# Substitutions in a minibinder against an Aspergillus ABM domain protein

A loop tyrosine marks one edge of the binding site on the target, an ABM domain-containing protein from Aspergillus. It offers both an aromatic ring and a backbone open to hydrogen bonding, beside a helical surface of leucines, phenylalanines and glutamines. The binder is a three-helix protein of 83 residues. All structures here are models, and every statement about binding is a prediction drawn from the modelled interface, not a measurement.

Target sequence: MSAEEVNVVAIMYPKPGKHDELSSHLSELTRQVQAHEPDTLIYYAFSIKDGNEIMVVERYRNQEALQIHLLNPYFQDFGKKAKELMERPYDVKVGSGFLSGSASVTRA

Starting binder: GEEQIEKEKKELASLYRRVAGSQIMILQQIFRGVPKKKVRKDLRKYIKLAKKFIKLAKKLGEPEKIVKFTKEVIRRIKEFLAQ

In silico complex, binder last:
Amino acid sequence: MSAEEVNVVAIMYPKPGKHDELSSHLSELTRQVQAHEPDTLIYYAFSIKDGNEIMVVERYRNQEALQIHLLNPYFQDFGKKAKELMERPYDVKVGSGFLSGSASVTRA
Amino acid sequence: GEEQIEKEKKELASLYRRVAGSQIMILQQIFRGVPKKKVRKDLRKYIKLAKKFIKLAKKLGEPEKIVKFTKEVIRRIKEFLAQ
Repeated sequence: MSAEEVNVVAIMYPKPGKHDELSSHLSELTRQVQAHEPDTLIYYAFSIKDGNEIMVVERYRNQEALQIHLLNPYFQDFGKKAKELMERPYDVKVGSGFLSGSASVTRA
Repeated sequence: GEEQIEKEKKELASLYRRVAGSQIMILQQIFRGVPKKKVRKDLRKYIKLAKKFIKLAKKLGEPEKIVKFTKEVIRRIKEFLAQ
């Protein structure tokens, strides 16, 4: 059915003093994704400069790959730990393919 | 006969769109921990539809992977509602 790649952006809101602990759990999740999710094409996180938010940027080969990620037991484990470290729930936005006519630039 | 099989194929396609199309959103709602009272009725309705889908999909030979995903979503909903 759908062969289009799926793009996702997530925003996490750590409690004051919990940024580093949440980042540690997220780092472990990224290693789990690397080891077990060959169809998760992009998965990285960074901290907002002059803020407390953590952004996660994700790309999946297709919708099935995203479903597999969401059903991963390590993702569920991360969610349980993260819930106690955040002052409010994740924001998450799911996008389909790239904008028509746009470039996708990746340089080494 | 053939008329009944064709009717069931149309029903399966409708169920597939409704069931599979909502799985990502449902998993994200559960993961984000939305209040159970806000979503309980909708999630229980989803379980009923998903069970219908699974039964008909198995009867008509749909790939086991989508059936397995749907069963896991049901399990996650039940776990969430039982908390």

In the starting model, binder helix 1 lays Ile24 and Leu27 against target Leu70, while its Phe31 and Arg32 reach target Tyr90. Binder helix 3 meets target Glu64, Ile68, Leu71 and Gln76. All substitutions are in the binder, and each mutant is compared with the parent, the best design up to that point.

## Helix 3 and target Gln76

The triple mutant A13V, E64K, F80L is predicted to be advantageous. Binder Leu80 rests against target Gln76, where phenylalanine has no steady contact. Binder Val13 grazes target Met1, and position 64 remains without a partner. Elsewhere, binder Tyr16 gains a hydrogen bond to target Glu64, and binder Ala20 and Phe69 gain contact with target Gln63 and Gln67, respectively. Binder Lys65 loses its salt bridge to target Glu64, and binder Glu72 leaves target Leu71. No single substitution can be credited, and all three pass into the new parent.

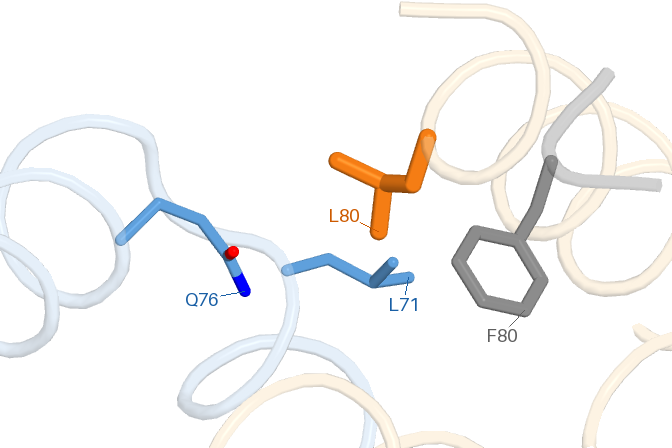
F80L beside target Leu71 and Gln76, with the old binder laid onto the new pose, the old side chain gray, the new one orange and target residues blue. Here and below, any dashes link polar atoms that lie close in one sampled model; the text counts only contacts that most of the models share.

## Helix 1 from target Leu70 to Tyr90

R17L, L27Y and F31I together are computed to be highly unfavorable. The mutant cannot be placed reliably on the target. In the parent, Leu27 lies against target Leu70 and Leu71, and Phe31 sits among target Phe75, Phe78, Gly79 and Tyr90, whereas Arg17 only brushes target Glu4 and Gln63. Tyrosine may crowd the leucine pair, and isoleucine may fail to span the aromatic patch.

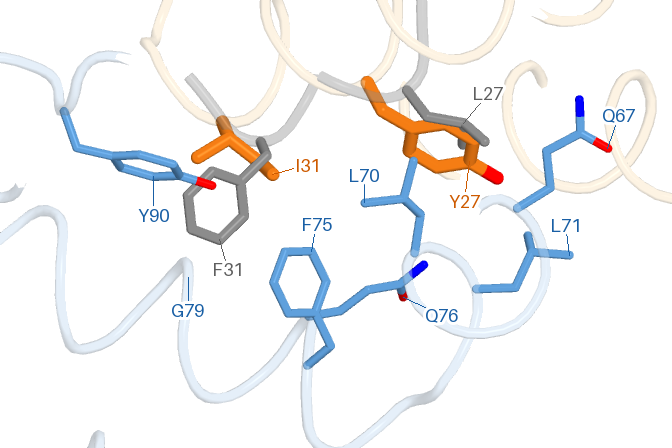
F31I and L27Y with target Leu70, Leu71, Phe75 and Tyr90.

With L27H and R32I, the modelled interaction gets much weaker, and no dependable complex emerges. Histidine brings a polar ring to the target's leucine pair. Isoleucine cannot reproduce the hydrogen bond from binder Arg32 to the target Tyr90 backbone, or its salt bridge with target Asp91. Either change could be responsible.

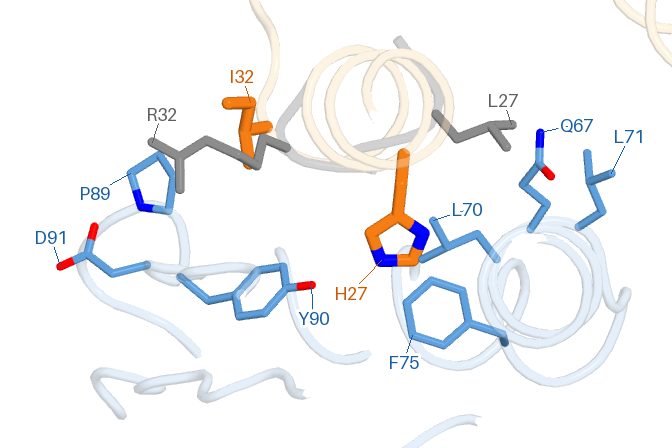
L27H and R32I laid onto the parent's pose, near target Leu70, Leu71, Tyr90 and Asp91.

## The surface around target Gln63 and Gln67

The pair A20R and I24L is predicted to be severely damaging, leaving the binding geometry unresolved. The parent's Ala20 lies against target Gln63, and its Ile24 fits among target Gln63, Leu66 and Gln67. Arginine probably needs more room than this close approach allows, and leucine's different branching may also matter.

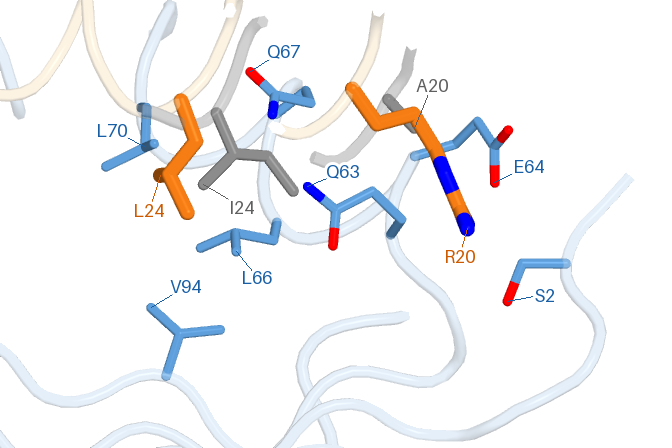
I24L and A20R with target Gln63, Glu64, Leu66 and Gln67.

Combining Y16N with F69Y is predicted to diminish binding sharply, and the model settles on no clear placement. In the parent, Tyr16 touches target Met1 and Ser2 and hydrogen-bonds to target Glu64, while Phe69 covers target Glu64, Gln67 and Ile68. Asparagine is likely too short for the first role, and an added hydroxyl may fit poorly in the second.

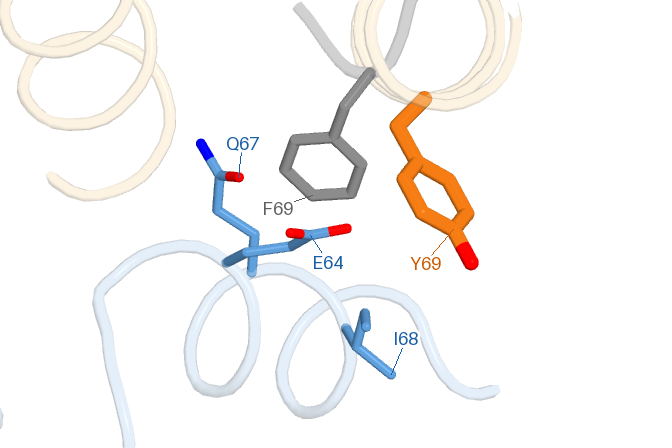
F69Y beside target Glu64, Gln67 and Ile68.

The mutant carrying A20L, I24H and R32I is computed to be strongly unfavorable. Without a trustworthy structure, the cause can only be inferred. Leucine adds bulk against target Gln63, histidine puts polarity beside target Leu66, and isoleucine removes the arginine's polar links to the target's Tyr90 loop.

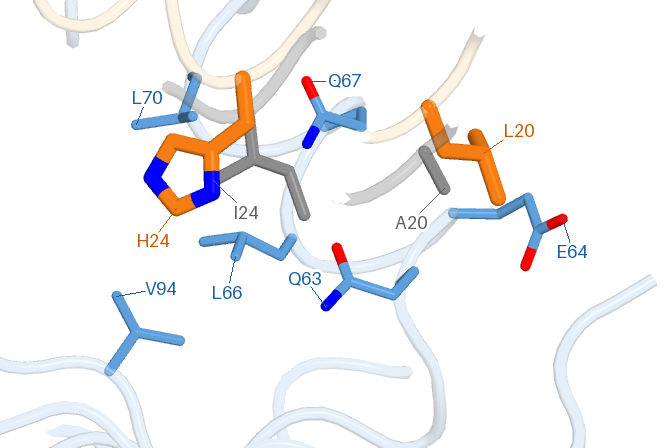
I24H and A20L with target Gln63, Leu66, Gln67 and Leu70.

A20E alone makes the modelled interaction far weaker, with no credible docking arrangement. This result isolates binder position 20. Where a methyl group meets target Gln63, glutamate introduces length and a negative charge, which may crowd the surface or repel nearby target Glu64.

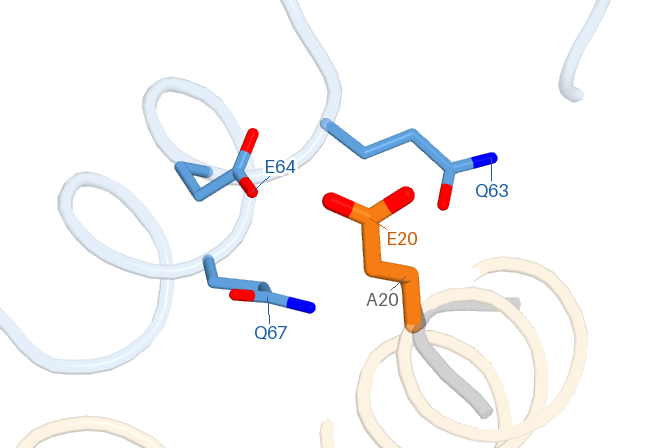
A20E beside target Gln63, Glu64 and Gln67.

## The hydrophobic patch and the adjoining strand

L27I, F31S and R44K are together predicted to be damaging. Binder Ile27 keeps contact with target Leu70 and Leu71, and position 44 has no steady partner before or after. Binder Ser31 retains target Tyr90 but loses target Phe75, Phe78 and Gly79, making the missing ring the likeliest cause.

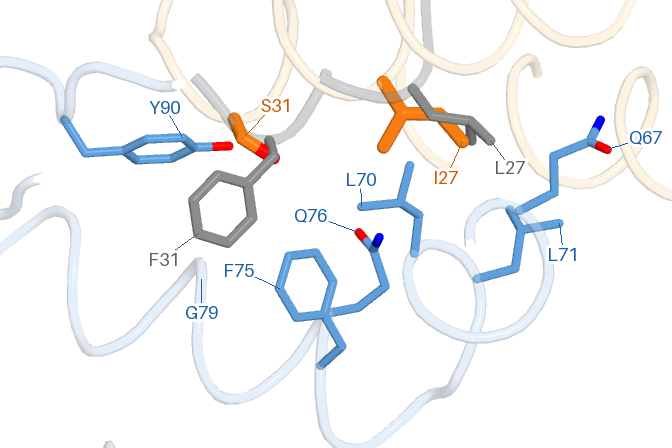
F31S and L27I with target Leu70, Leu71, Phe75, Gly79 and Tyr90.

For I24L, L27Q and I66Y, the prediction is a large loss of binding, and the binder's position becomes uncertain. Leucine reshapes the side chain facing target Leu66, glutamine offers an amide to the nonpolar leucine pair, and tyrosine enlarges the residue beside target Met1. Their effects cannot be separated.

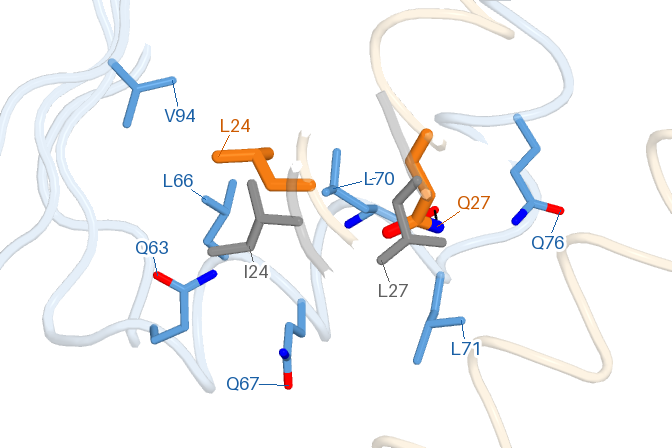
I24L and L27Q with target Gln63, Leu66, Gln67, Leu70 and Leu71.

R32L with L80Q is computed to be very unfavorable. Binder Leu32 touches target Pro89 and Tyr90 but lacks the backbone hydrogen bond and the salt bridge to target Asp91. Binder Gln28 also loses target Val92. Because binder Gln80 keeps contact with target Gln76 and adds a hydrogen bond, removal of the arginine is the more plausible cause.

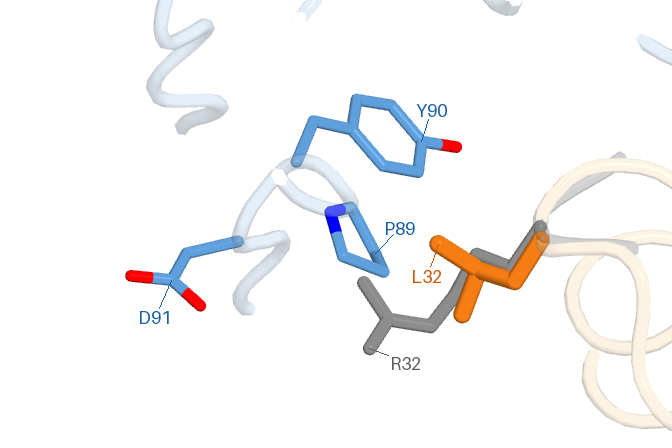
R32L beside target Pro89, Tyr90 and Asp91.

The substitutions Q28M and I66L are predicted to diminish binding. Binder Gln28 touches only target Val92, whereas methionine also reaches target Leu66, Leu70 and Val94. Binder position 66 stays against target Met1, and binder Gln23 gains packing with target Gln67. These broader contacts do not explain the decline.

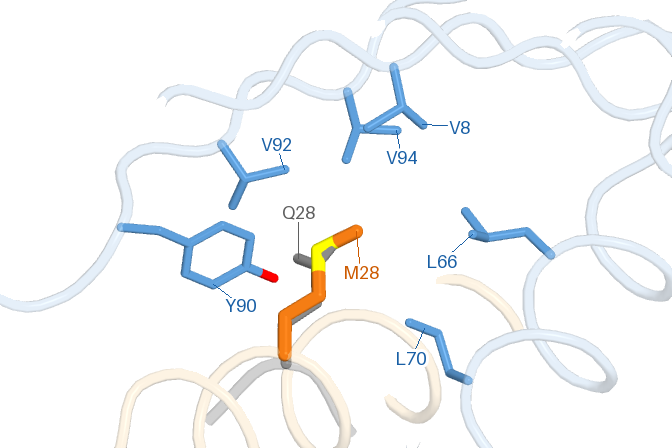
Q28M among target Leu66, Leu70, Val92 and Val94.

## Helix 2 and the central contacts

Y46N is predicted to boost binding greatly, and this mutant becomes the parent. Neither tyrosine nor asparagine at this helix 2 position makes steady contact with the target, so the contacts offer no explanation. An indirect effect on the binder's fold is possible.

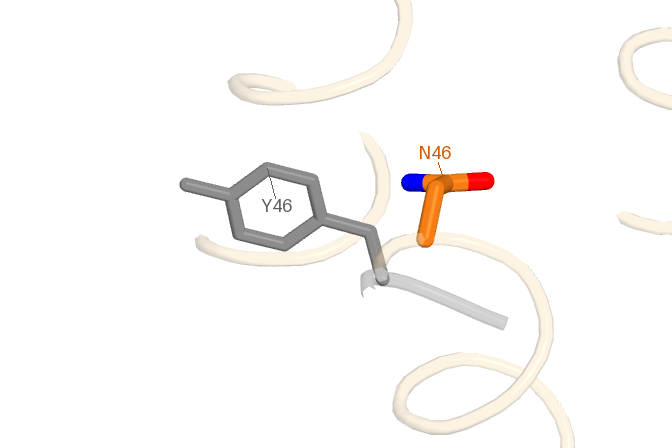
Y46N, with no target residue close enough to be drawn.

L27S paired with E62D is predicted to be highly damaging and yields no reliable bound structure. The parent's Glu62, in a loop, only skims target Met1, whereas its Leu27 covers target Leu70 and Leu71. Small, polar serine probably leaves that surface poorly covered.

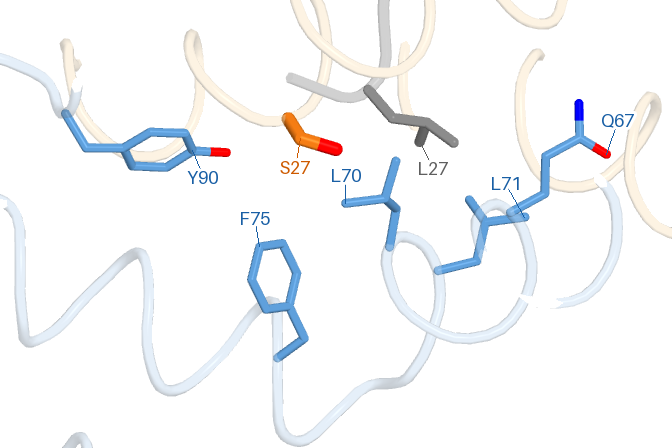
L27S with target Gln67, Leu70, Leu71, Phe75 and Tyr90.

On introducing F69V and L80F, the modelled interaction gets much weaker. Binder Val69 keeps target Gln67 but no longer reaches target Glu64 or Ile68, and the restored binder Phe80 loses target Gln76. A salt bridge between binder Arg17 and target Glu4 also disappears. Reduced packing along helix 3 is a reasonable explanation.

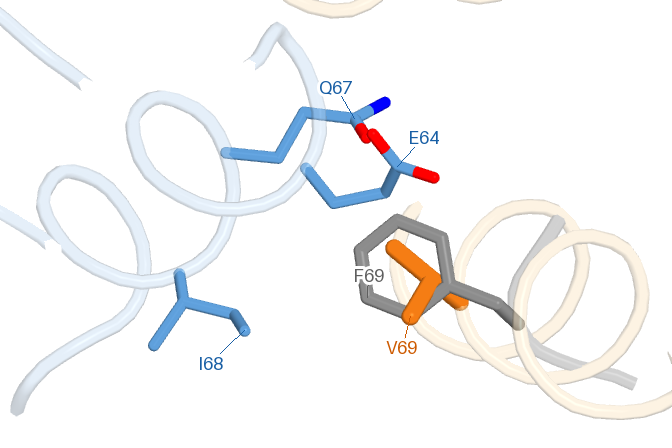
F69V beside target Glu64, Gln67 and Ile68.

## The target's amino terminus

I66V is predicted to be tolerated, with essentially no change, and the parent is retained. Valine touches target Met1 as isoleucine does, suggesting that the extra carbon contributes little.

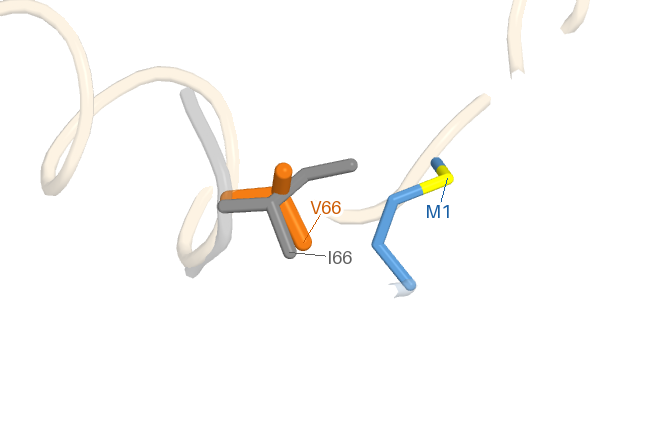
I66V beside target Met1.

P63G together with I66E is computed to be favorable, and both are carried forward. Binder Glu66 keeps the contact with target Met1 and adds a hydrogen bond to its backbone. In the binder loop, Gly63 lightly touches Met1, where proline has no steady contact. Binder Val13 also settles against Met1, and binder Arg17 exchanges its salt bridge with target Glu4 for a backbone hydrogen bond with target Gln63. The new polar contacts, a more flexible loop, or both may account for the gain.

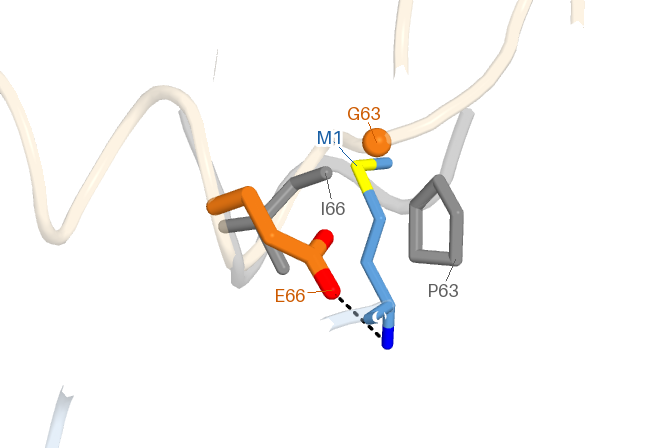
I66E and P63G beside target Met1.

## Helix 1 at target Gln63 and Phe75

With A20T and F31H, the modelled interaction gets weaker. Binder Thr20 keeps target Gln63 and adds target Gln67, while binder His31 holds target Phe75 and Tyr90 but loses target Phe78 and Gly79. The bond from binder Arg17 to target Gln63 is lost, as is the contact of binder Val73 with target Leu71. The smaller, more polar ring probably suits the aromatic patch less well, though threonine may share the blame.

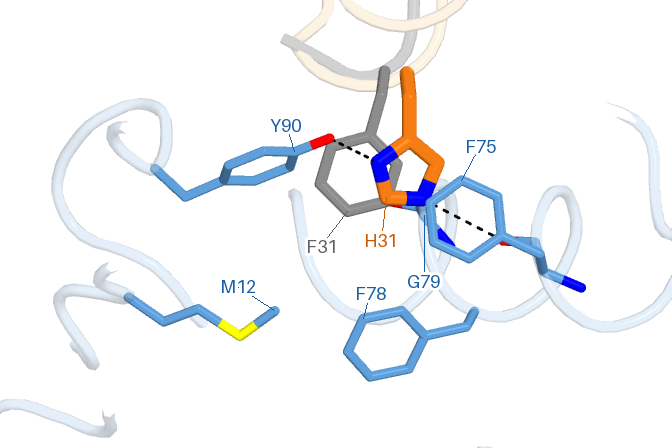
F31H among target Met12, Phe75, Phe78, Gly79 and Tyr90.

## The whole interface

The best design carries A13V, Y46N, P63G, E64K, I66E and F80L. Its interface is modelled with confidence, and its predicted binding is far stronger than that of the starting binder.

Final binder: GEEQIEKEKKELVSLYRRVAGSQIMILQQIFRGVPKKKVRKDLRKNIKLAKKFIKLAKKLGEGKKEVKFTKEVIRRIKELLAQ

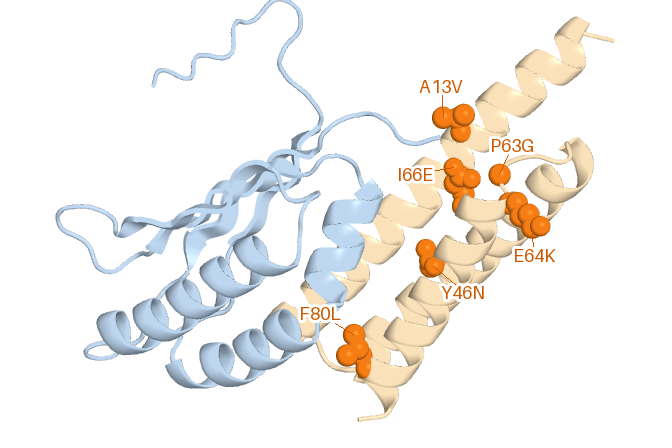
The final complex, with the target pale blue, the binder pale orange and side chains that differ from the start as orange spheres.

The predictions favor a binder whose helix 1 presents a small Ala20 to target Gln63, aliphatic Ile24 and Leu27 to the target's leucines, and Phe31 to its aromatic patch. Binder Arg32 completes this face with a hydrogen bond to the target Tyr90 backbone. Alongside, they favor binder Tyr16 at target Glu64, binder Phe69 across target Gln67 and Ile68, and binder Leu80 at target Gln76. Near target Met1, binder position 66 accepts isoleucine or valine, and glutamate is favored in combination with Gly63. Away from the interface, asparagine is strongly preferred to tyrosine at binder position 46.

Most of these preferences are inferred from combined substitutions. Within that limit, the predictions argue against giving the binder a large or charged residue at position 20, a polar or aromatic one at 27, a side chain smaller than phenylalanine at 31 or 69, or an aliphatic replacement for Arg32.